Biochemist: The target is a CUB domain from human CUB and sushi domain-containing protein 3: CGGTLKGLNGTIESPGFPYGYPNGANCTWVIIAEERNRIQIVFQSFALEEEYDYLSLYDGHPHPTNFRTRLTGFHLPPPVTSTKSVFSLRLTSDFAVSAHGFKVYYEEL

The starting design is a 70-residue minibinder: SPALSPEEMRIMPELQSLLAMFRAAAAGDKESMRRVAEMERQSGMSASSMEATLEGKLMLLERKMERANQ

How does it sit on the target?

Structural biologist: It has three helices, but the predictions give it no reliable placement. Every structure and outcome here is computed, and none has been confirmed by experiment. Each candidate carries mutations in the binder and is compared with the baseline, the best design so far. Mutations are carried forward only when a candidate becomes the baseline.

Biochemist: What does L54->M do in helix 3?

Structural biologist: Predicted affinity is lower. Methionine keeps the position hydrophobic but trades a branched side chain for a longer, more flexible one. Neither version has a dependable placement, so contacts cannot explain the drop.

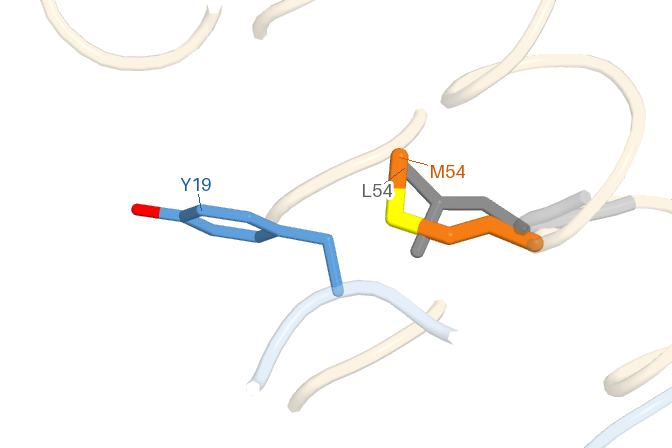
L54->M near target Y19, with the old side chain in gray, the new one in orange and target residues in blue. In every panel, a dashed line is a polar contact in that particular model; the text counts only contacts that most of the models share.

Biochemist: And E7->R, in helix 1?

Structural biologist: It is predicted to weaken binding. The mutation reverses the charge and lengthens the side chain, but with the binder's position unsettled, I cannot name a partner for either residue.

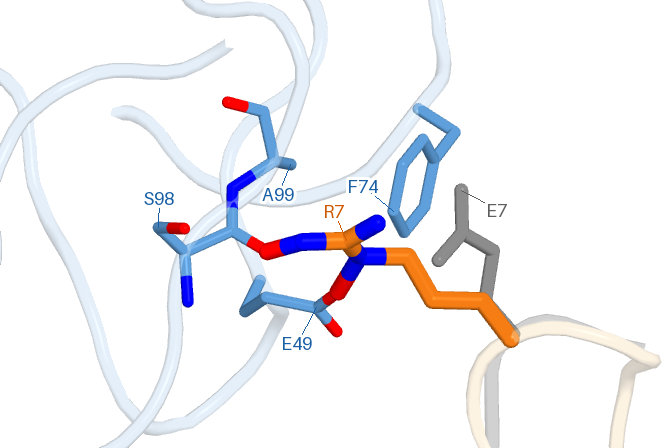
E7->R, shown with target E49, F74, S98 and A99.

Biochemist: What about I11->R in helix 1 with S43->A in helix 2?

Structural biologist: The pair is expected to reduce affinity. One mutation puts a charge in place of a hydrophobic group, and the other removes a hydroxyl. There is no trustworthy interface to inspect, and their effects cannot be separated.

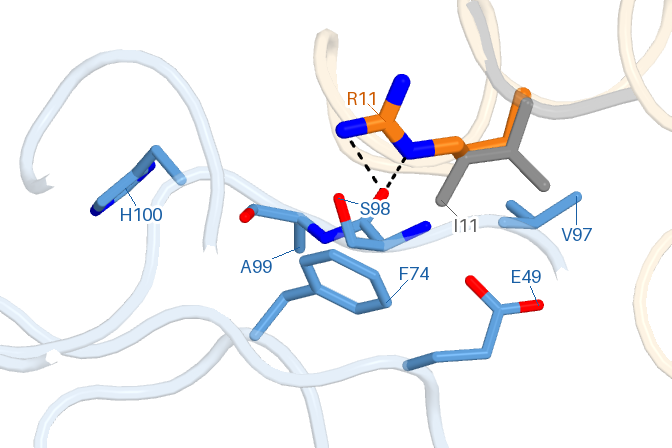
I11->R among target E49, F74, V97 and A99.

Biochemist: How does E7->K fare?

Structural biologist: It is predicted to diminish binding. Both positive replacements fall behind glutamate, which suggests that the acid is useful here, although the uncertain placement leaves the reason open.

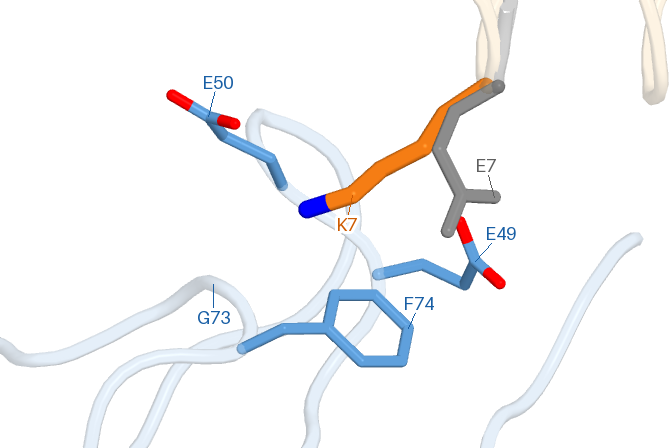
E7->K alongside target E49, E50, G73 and F74.

Biochemist: What comes of M50->Q together with T53->R, both in helix 3?

Structural biologist: The combination is predicted to be damaging, so the starting design remains the baseline. A hydrophobic side chain becomes a polar amide, and a small one about a turn away becomes long and charged. The binder still has no settled position, and I cannot tell which mutation is responsible.

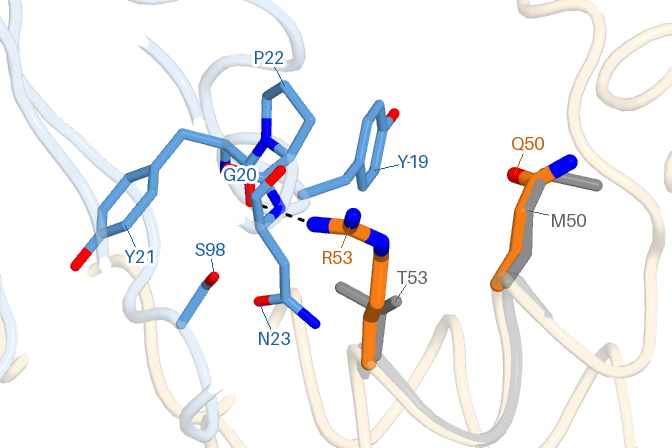
M50->Q and T53->R, shown with target Y19, Y21, P22 and S98.

Biochemist: What happens with L15->I, in helix 1?

Structural biologist: Predicted affinity is far higher, and this candidate becomes the baseline. The binder now takes a well-defined position against the target's loops, with its I15 just grazing target V97. So slight a contact does not explain the gain. Isoleucine branches closer to the backbone than leucine, so it may alter how the helices fit together and present their other side chains.

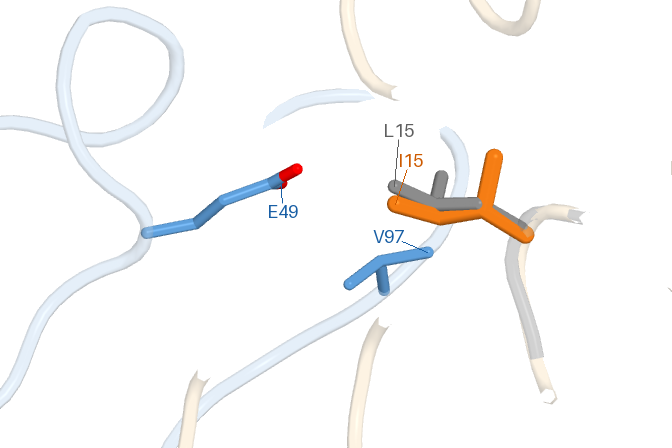
L15->I with target E49 and V97.

Biochemist: With I15 in place, what does L54->W do?

Structural biologist: It is predicted to weaken binding greatly. In the baseline, binder L54 rests against the aromatic ring of target F95. With tryptophan, the binder no longer finds a reliable placement. Both residues are hydrophobic, so the likely difficulty is shape: the broad, rigid indole may not fit the space that leucine fills.

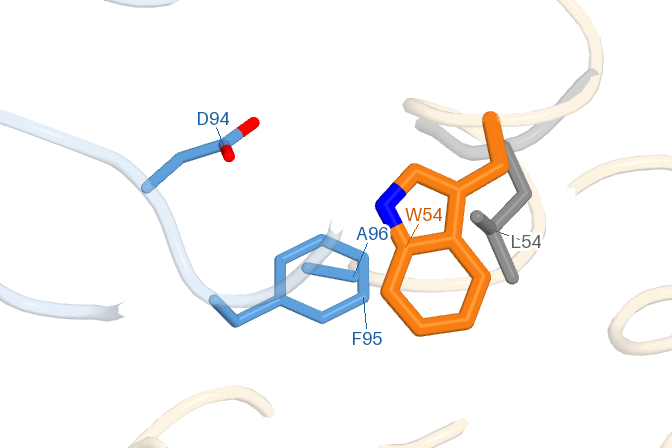
L54->W beside target D94, F95 and A96.

Biochemist: And K64->Y, farther along helix 3?

Structural biologist: Predicted affinity is much lower. Binder K64 forms a salt bridge with target E50, in a run of acidic loop residues. Tyrosine has no positive charge to offer that patch, and the binder's position becomes uncertain. Losing the charge pair is a plausible cause, though the bulky ring could also contribute.

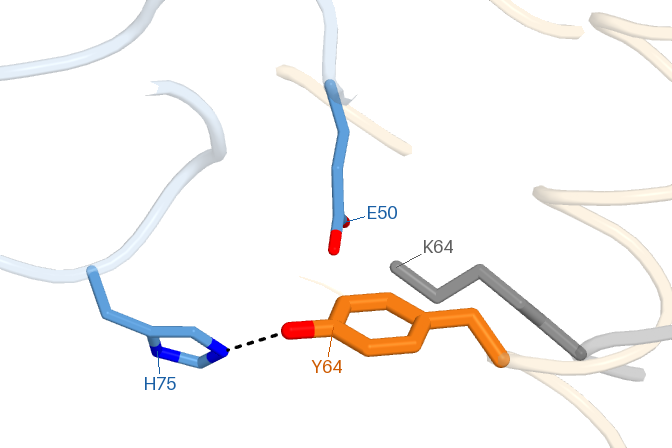
K64->Y with target E50 and H75.

Biochemist: What is the effect of E14->L in helix 1?

Structural biologist: It is expected to reduce affinity sharply. Binder E14 lies against target V97, and leucine might seem a natural neighbor for valine, yet the defined placement is lost. That contact alone does not account for the result. Perhaps the position is partly exposed, so that glutamate can lay its carbon chain on the valine while keeping its charge in water.

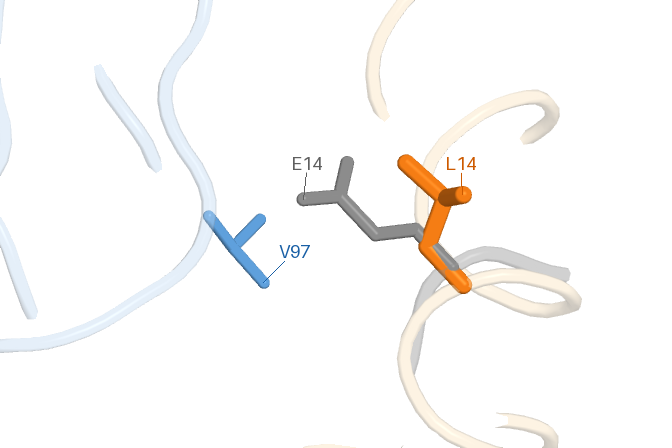
E14->L next to target V97.

Biochemist: How about S5->T in the opening loop, combined with E8->G in helix 1?

Structural biologist: Together they are predicted to be severely damaging. In the baseline, binder S5 only brushes target F74, while binder E8 leans on that ring and sits close to the like charge of target E50. Glycine would relieve any repulsion, but it also removes the packing and tends to destabilize a helix. That may be why the candidate has no clear placement, although the threonine could share the blame.

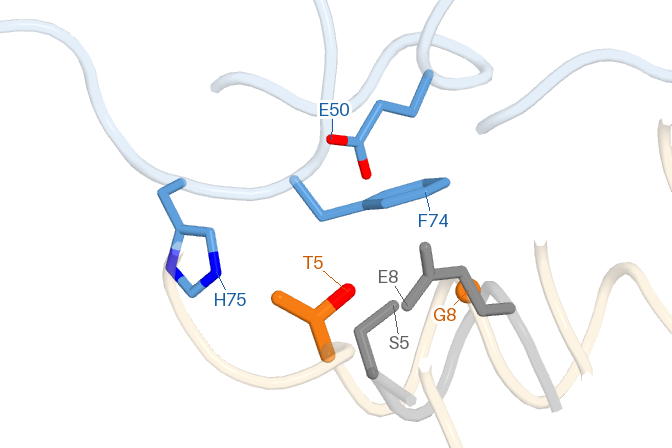
S5->T and E8->G, shown with target E50, F74 and H75.

Biochemist: What do M50->H and T53->K do as a pair?

Structural biologist: They are predicted to diminish binding greatly. Binder M50 contacts target F95, and binder T53 nestles against both target Y52 and F95. With histidine and lysine there, the binder cannot be placed reliably. Like the earlier glutamine and arginine pair, this adds polarity and charge, which I infer suits that aromatic surface poorly. Neither pair isolates a single position.

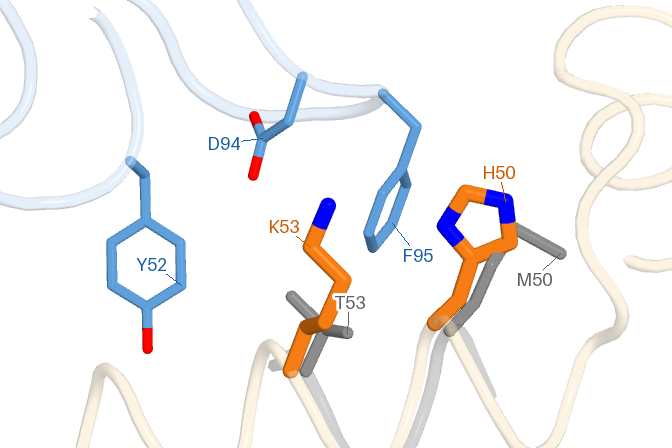
M50->H and T53->K near target Y52, D94 and F95.

Biochemist: And M39->F in helix 2, with M45->A in the following loop?

Structural biologist: Predicted affinity is far lower. Both binder methionines press against target F95, and without them the interface is no longer well defined. Flexible methionines can mold themselves around a ring. Phenylalanine may crowd it, or alanine may leave a gap, but this candidate cannot distinguish the two possibilities.

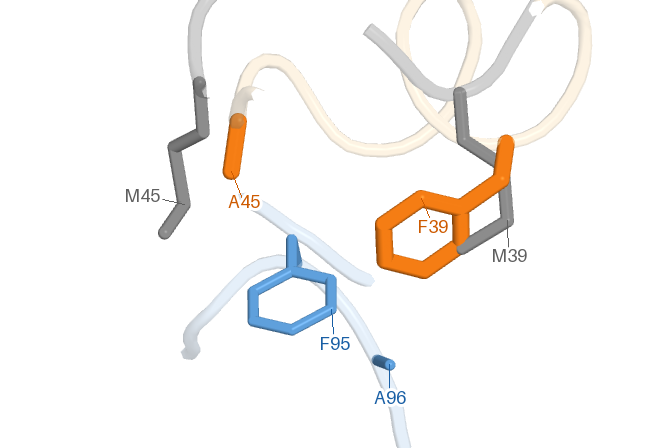
M39->F and M45->A with target F95 and A96.

Biochemist: What about S43->A again, this time with M59->R in helix 3?

Structural biologist: This pair is predicted to boost binding, and both mutations join I15 in the baseline. Binder residue 43 skims target F95 as either serine or alanine, and residue 59 has no consistent target contact before or after. Elsewhere, binder R10 gains a hydrogen bond to the backbone of target S98.

The contacts at the mutated positions do not explain the gain. Alanine may stabilize helix 2, and arginine may complement the acidic site from a distance. Neither can take the credit alone, and the earlier candidate containing S43->A does not settle it, because that one also carries I11->R.

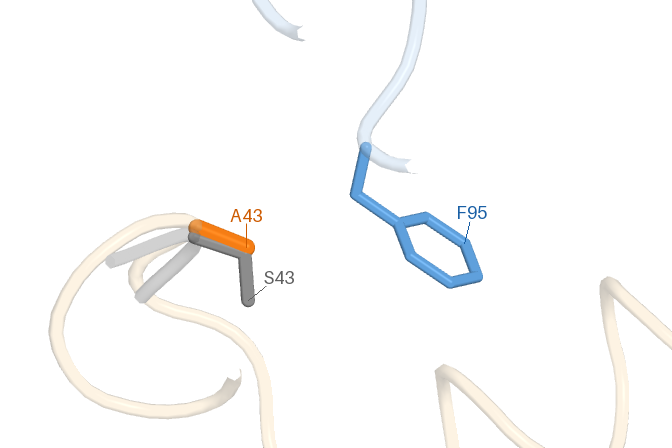
S43->A beside target F95.

Biochemist: On that baseline, how does I11->M fare?

Structural biologist: It is expected to enhance affinity, and it is carried into the new baseline. Binder I11 contacts target F74 and V97. Methionine keeps both and also reaches target E49 and A99, while binder S5 now settles against target F74. The longer, unbranched side chain seems to fill the space between these loops more fully. Arginine is long too, but it is charged, and the candidate carrying it differs in other ways as well.

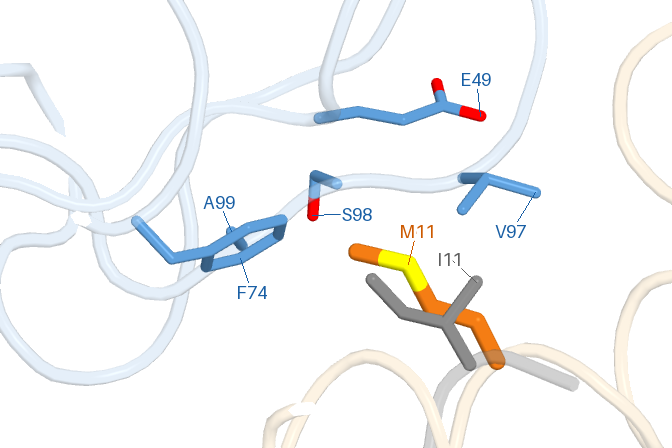
I11->M among target E49, F74, V97 and A99.

Biochemist: What does E7->A do?

Structural biologist: Predicted affinity is lower. Binder E7 lies against target F74, A99 and H100, and hydrogen bonds to both the side chain and the backbone of H100. Alanine retains only the F74 contact. The lost hydrogen bonds and packing probably account for the drop. This also fits the arginine and lysine results, since neither side chain can accept hydrogen bonds as a carboxylate does.

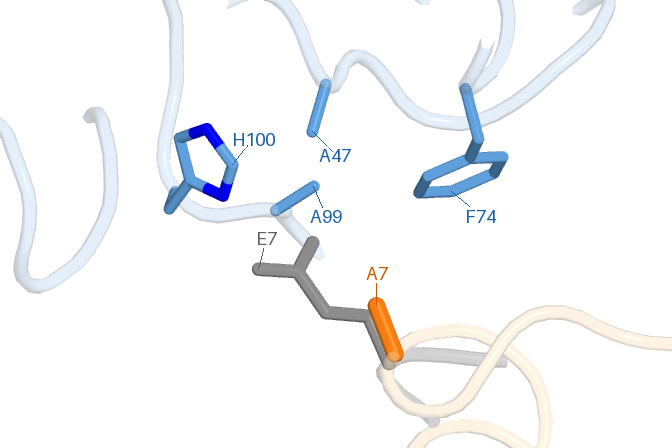
E7->A with target A47, F74, A99 and H100.

Biochemist: And L60->H, in helix 3?

Structural biologist: It is predicted to be tolerated, with about the same affinity, so the baseline keeps leucine. Binder L60 rests on target E51. Histidine preserves that contact and adds packing and a hydrogen bond with target E50. The added contacts bring no clear benefit, perhaps because the new bond only repays the cost of taking polar groups away from water.

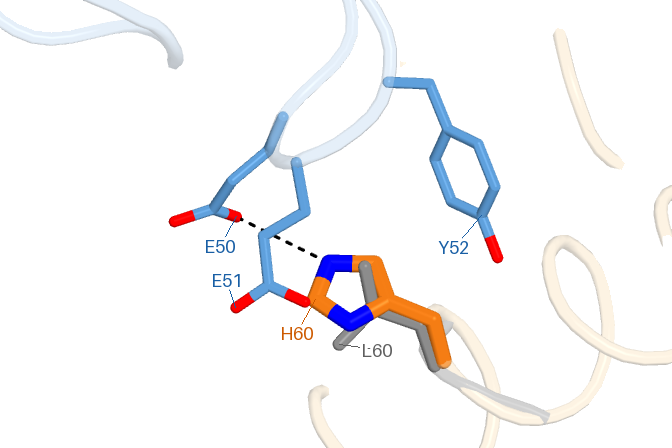
L60->H alongside target E50, E51 and Y52.

Biochemist: What happens with K57->H, in the same helix?

Structural biologist: It is predicted to weaken binding drastically. Binder K57 runs along target E49 and Y52, forms salt bridges with target E49 and D94, and hydrogen bonds to the backbone of target A96. Its own backbone also hydrogen bonds to target Y52. With histidine, the binder has no dependable position. Being shorter and mostly neutral, histidine probably cannot deliver a positive charge between those acids.

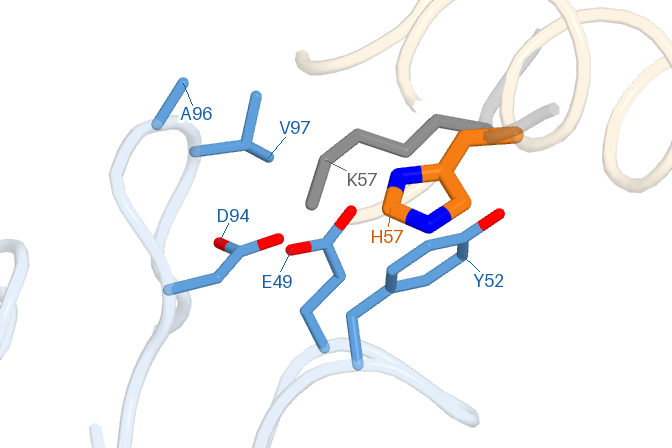
K57->H among target E49, Y52, D94 and A96.

Biochemist: What about K57->R together with L18->V in helix 1?

Structural biologist: That combination is expected to reduce affinity greatly. In the baseline, binder L18 makes only glancing contact with target A96, while K57 holds the network I just described. The candidate loses its defined placement. Arginine keeps the charge, but its broad, flat end may not fit where lysine's compact amino group does. Valine could instead disturb the packing of the helices, so arginine alone cannot be blamed.

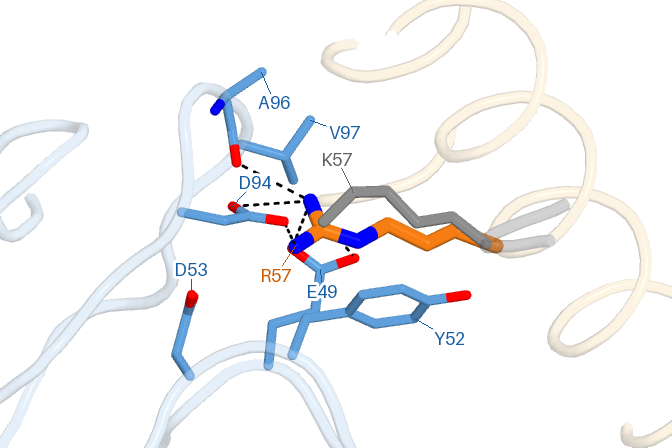
K57->R with target E49, Y52, D94 and A96.

Biochemist: Which design comes out best overall?

Structural biologist: It is the one carrying I11->M, L15->I, S43->A and M59->R, with a confidently modelled interface and far higher predicted affinity than the start. Its sequence is: SPALSPEEMRMMPEIQSLLAMFRAAAAGDKESMRRVAEMERQAGMSASSMEATLEGKLRLLERKMERANQ

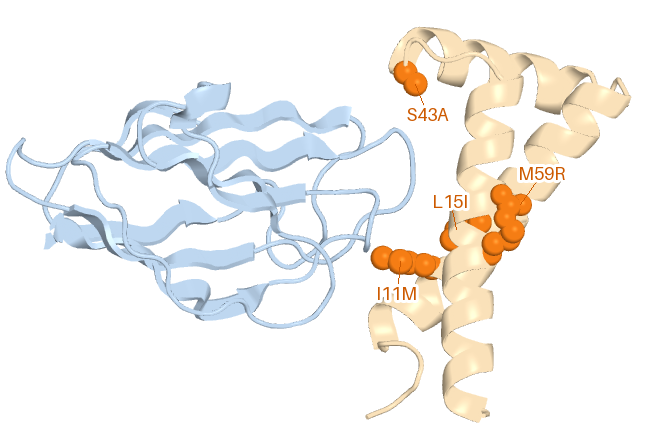
The whole final complex, with the target in pale blue, the binder in pale orange and the side chains that differ from the start as orange spheres.

Biochemist: So what does this target want from a binder?

Structural biologist: The predictions favor hydrophobic packing around the aromatic residues of its loops, along with well-placed positive charges. Target F95 is surrounded by binder M39, M45, M50, T53 and L54, mostly nonpolar side chains of moderate size. Target Y52 meets binder T53 and K57 and hydrogen bonds to the backbone at G56 and K57. Lysine is favored at binder position 57, between target E49 and D94, and at position 64, opposite target E50. Position 60 accepts either leucine or histidine.

On helix 1, the predictions favor methionine at 11 to span target F74, V97 and A99, and glutamate at 7 to hydrogen bond with target H100. Binder S5 and E8 add packing on target F74, and E14 covers target V97. Isoleucine at 15 and the pair of A43 and R59 are favored despite little direct contact, so positions away from the main contacts deserve attention too.

The predictions argue against bulky or charged replacements around target F95, against replacing either interface lysine, and against giving up the glutamate at 7 or 14. The evidence is clearest where a mutation stands alone, and more tentative where it comes as part of a pair.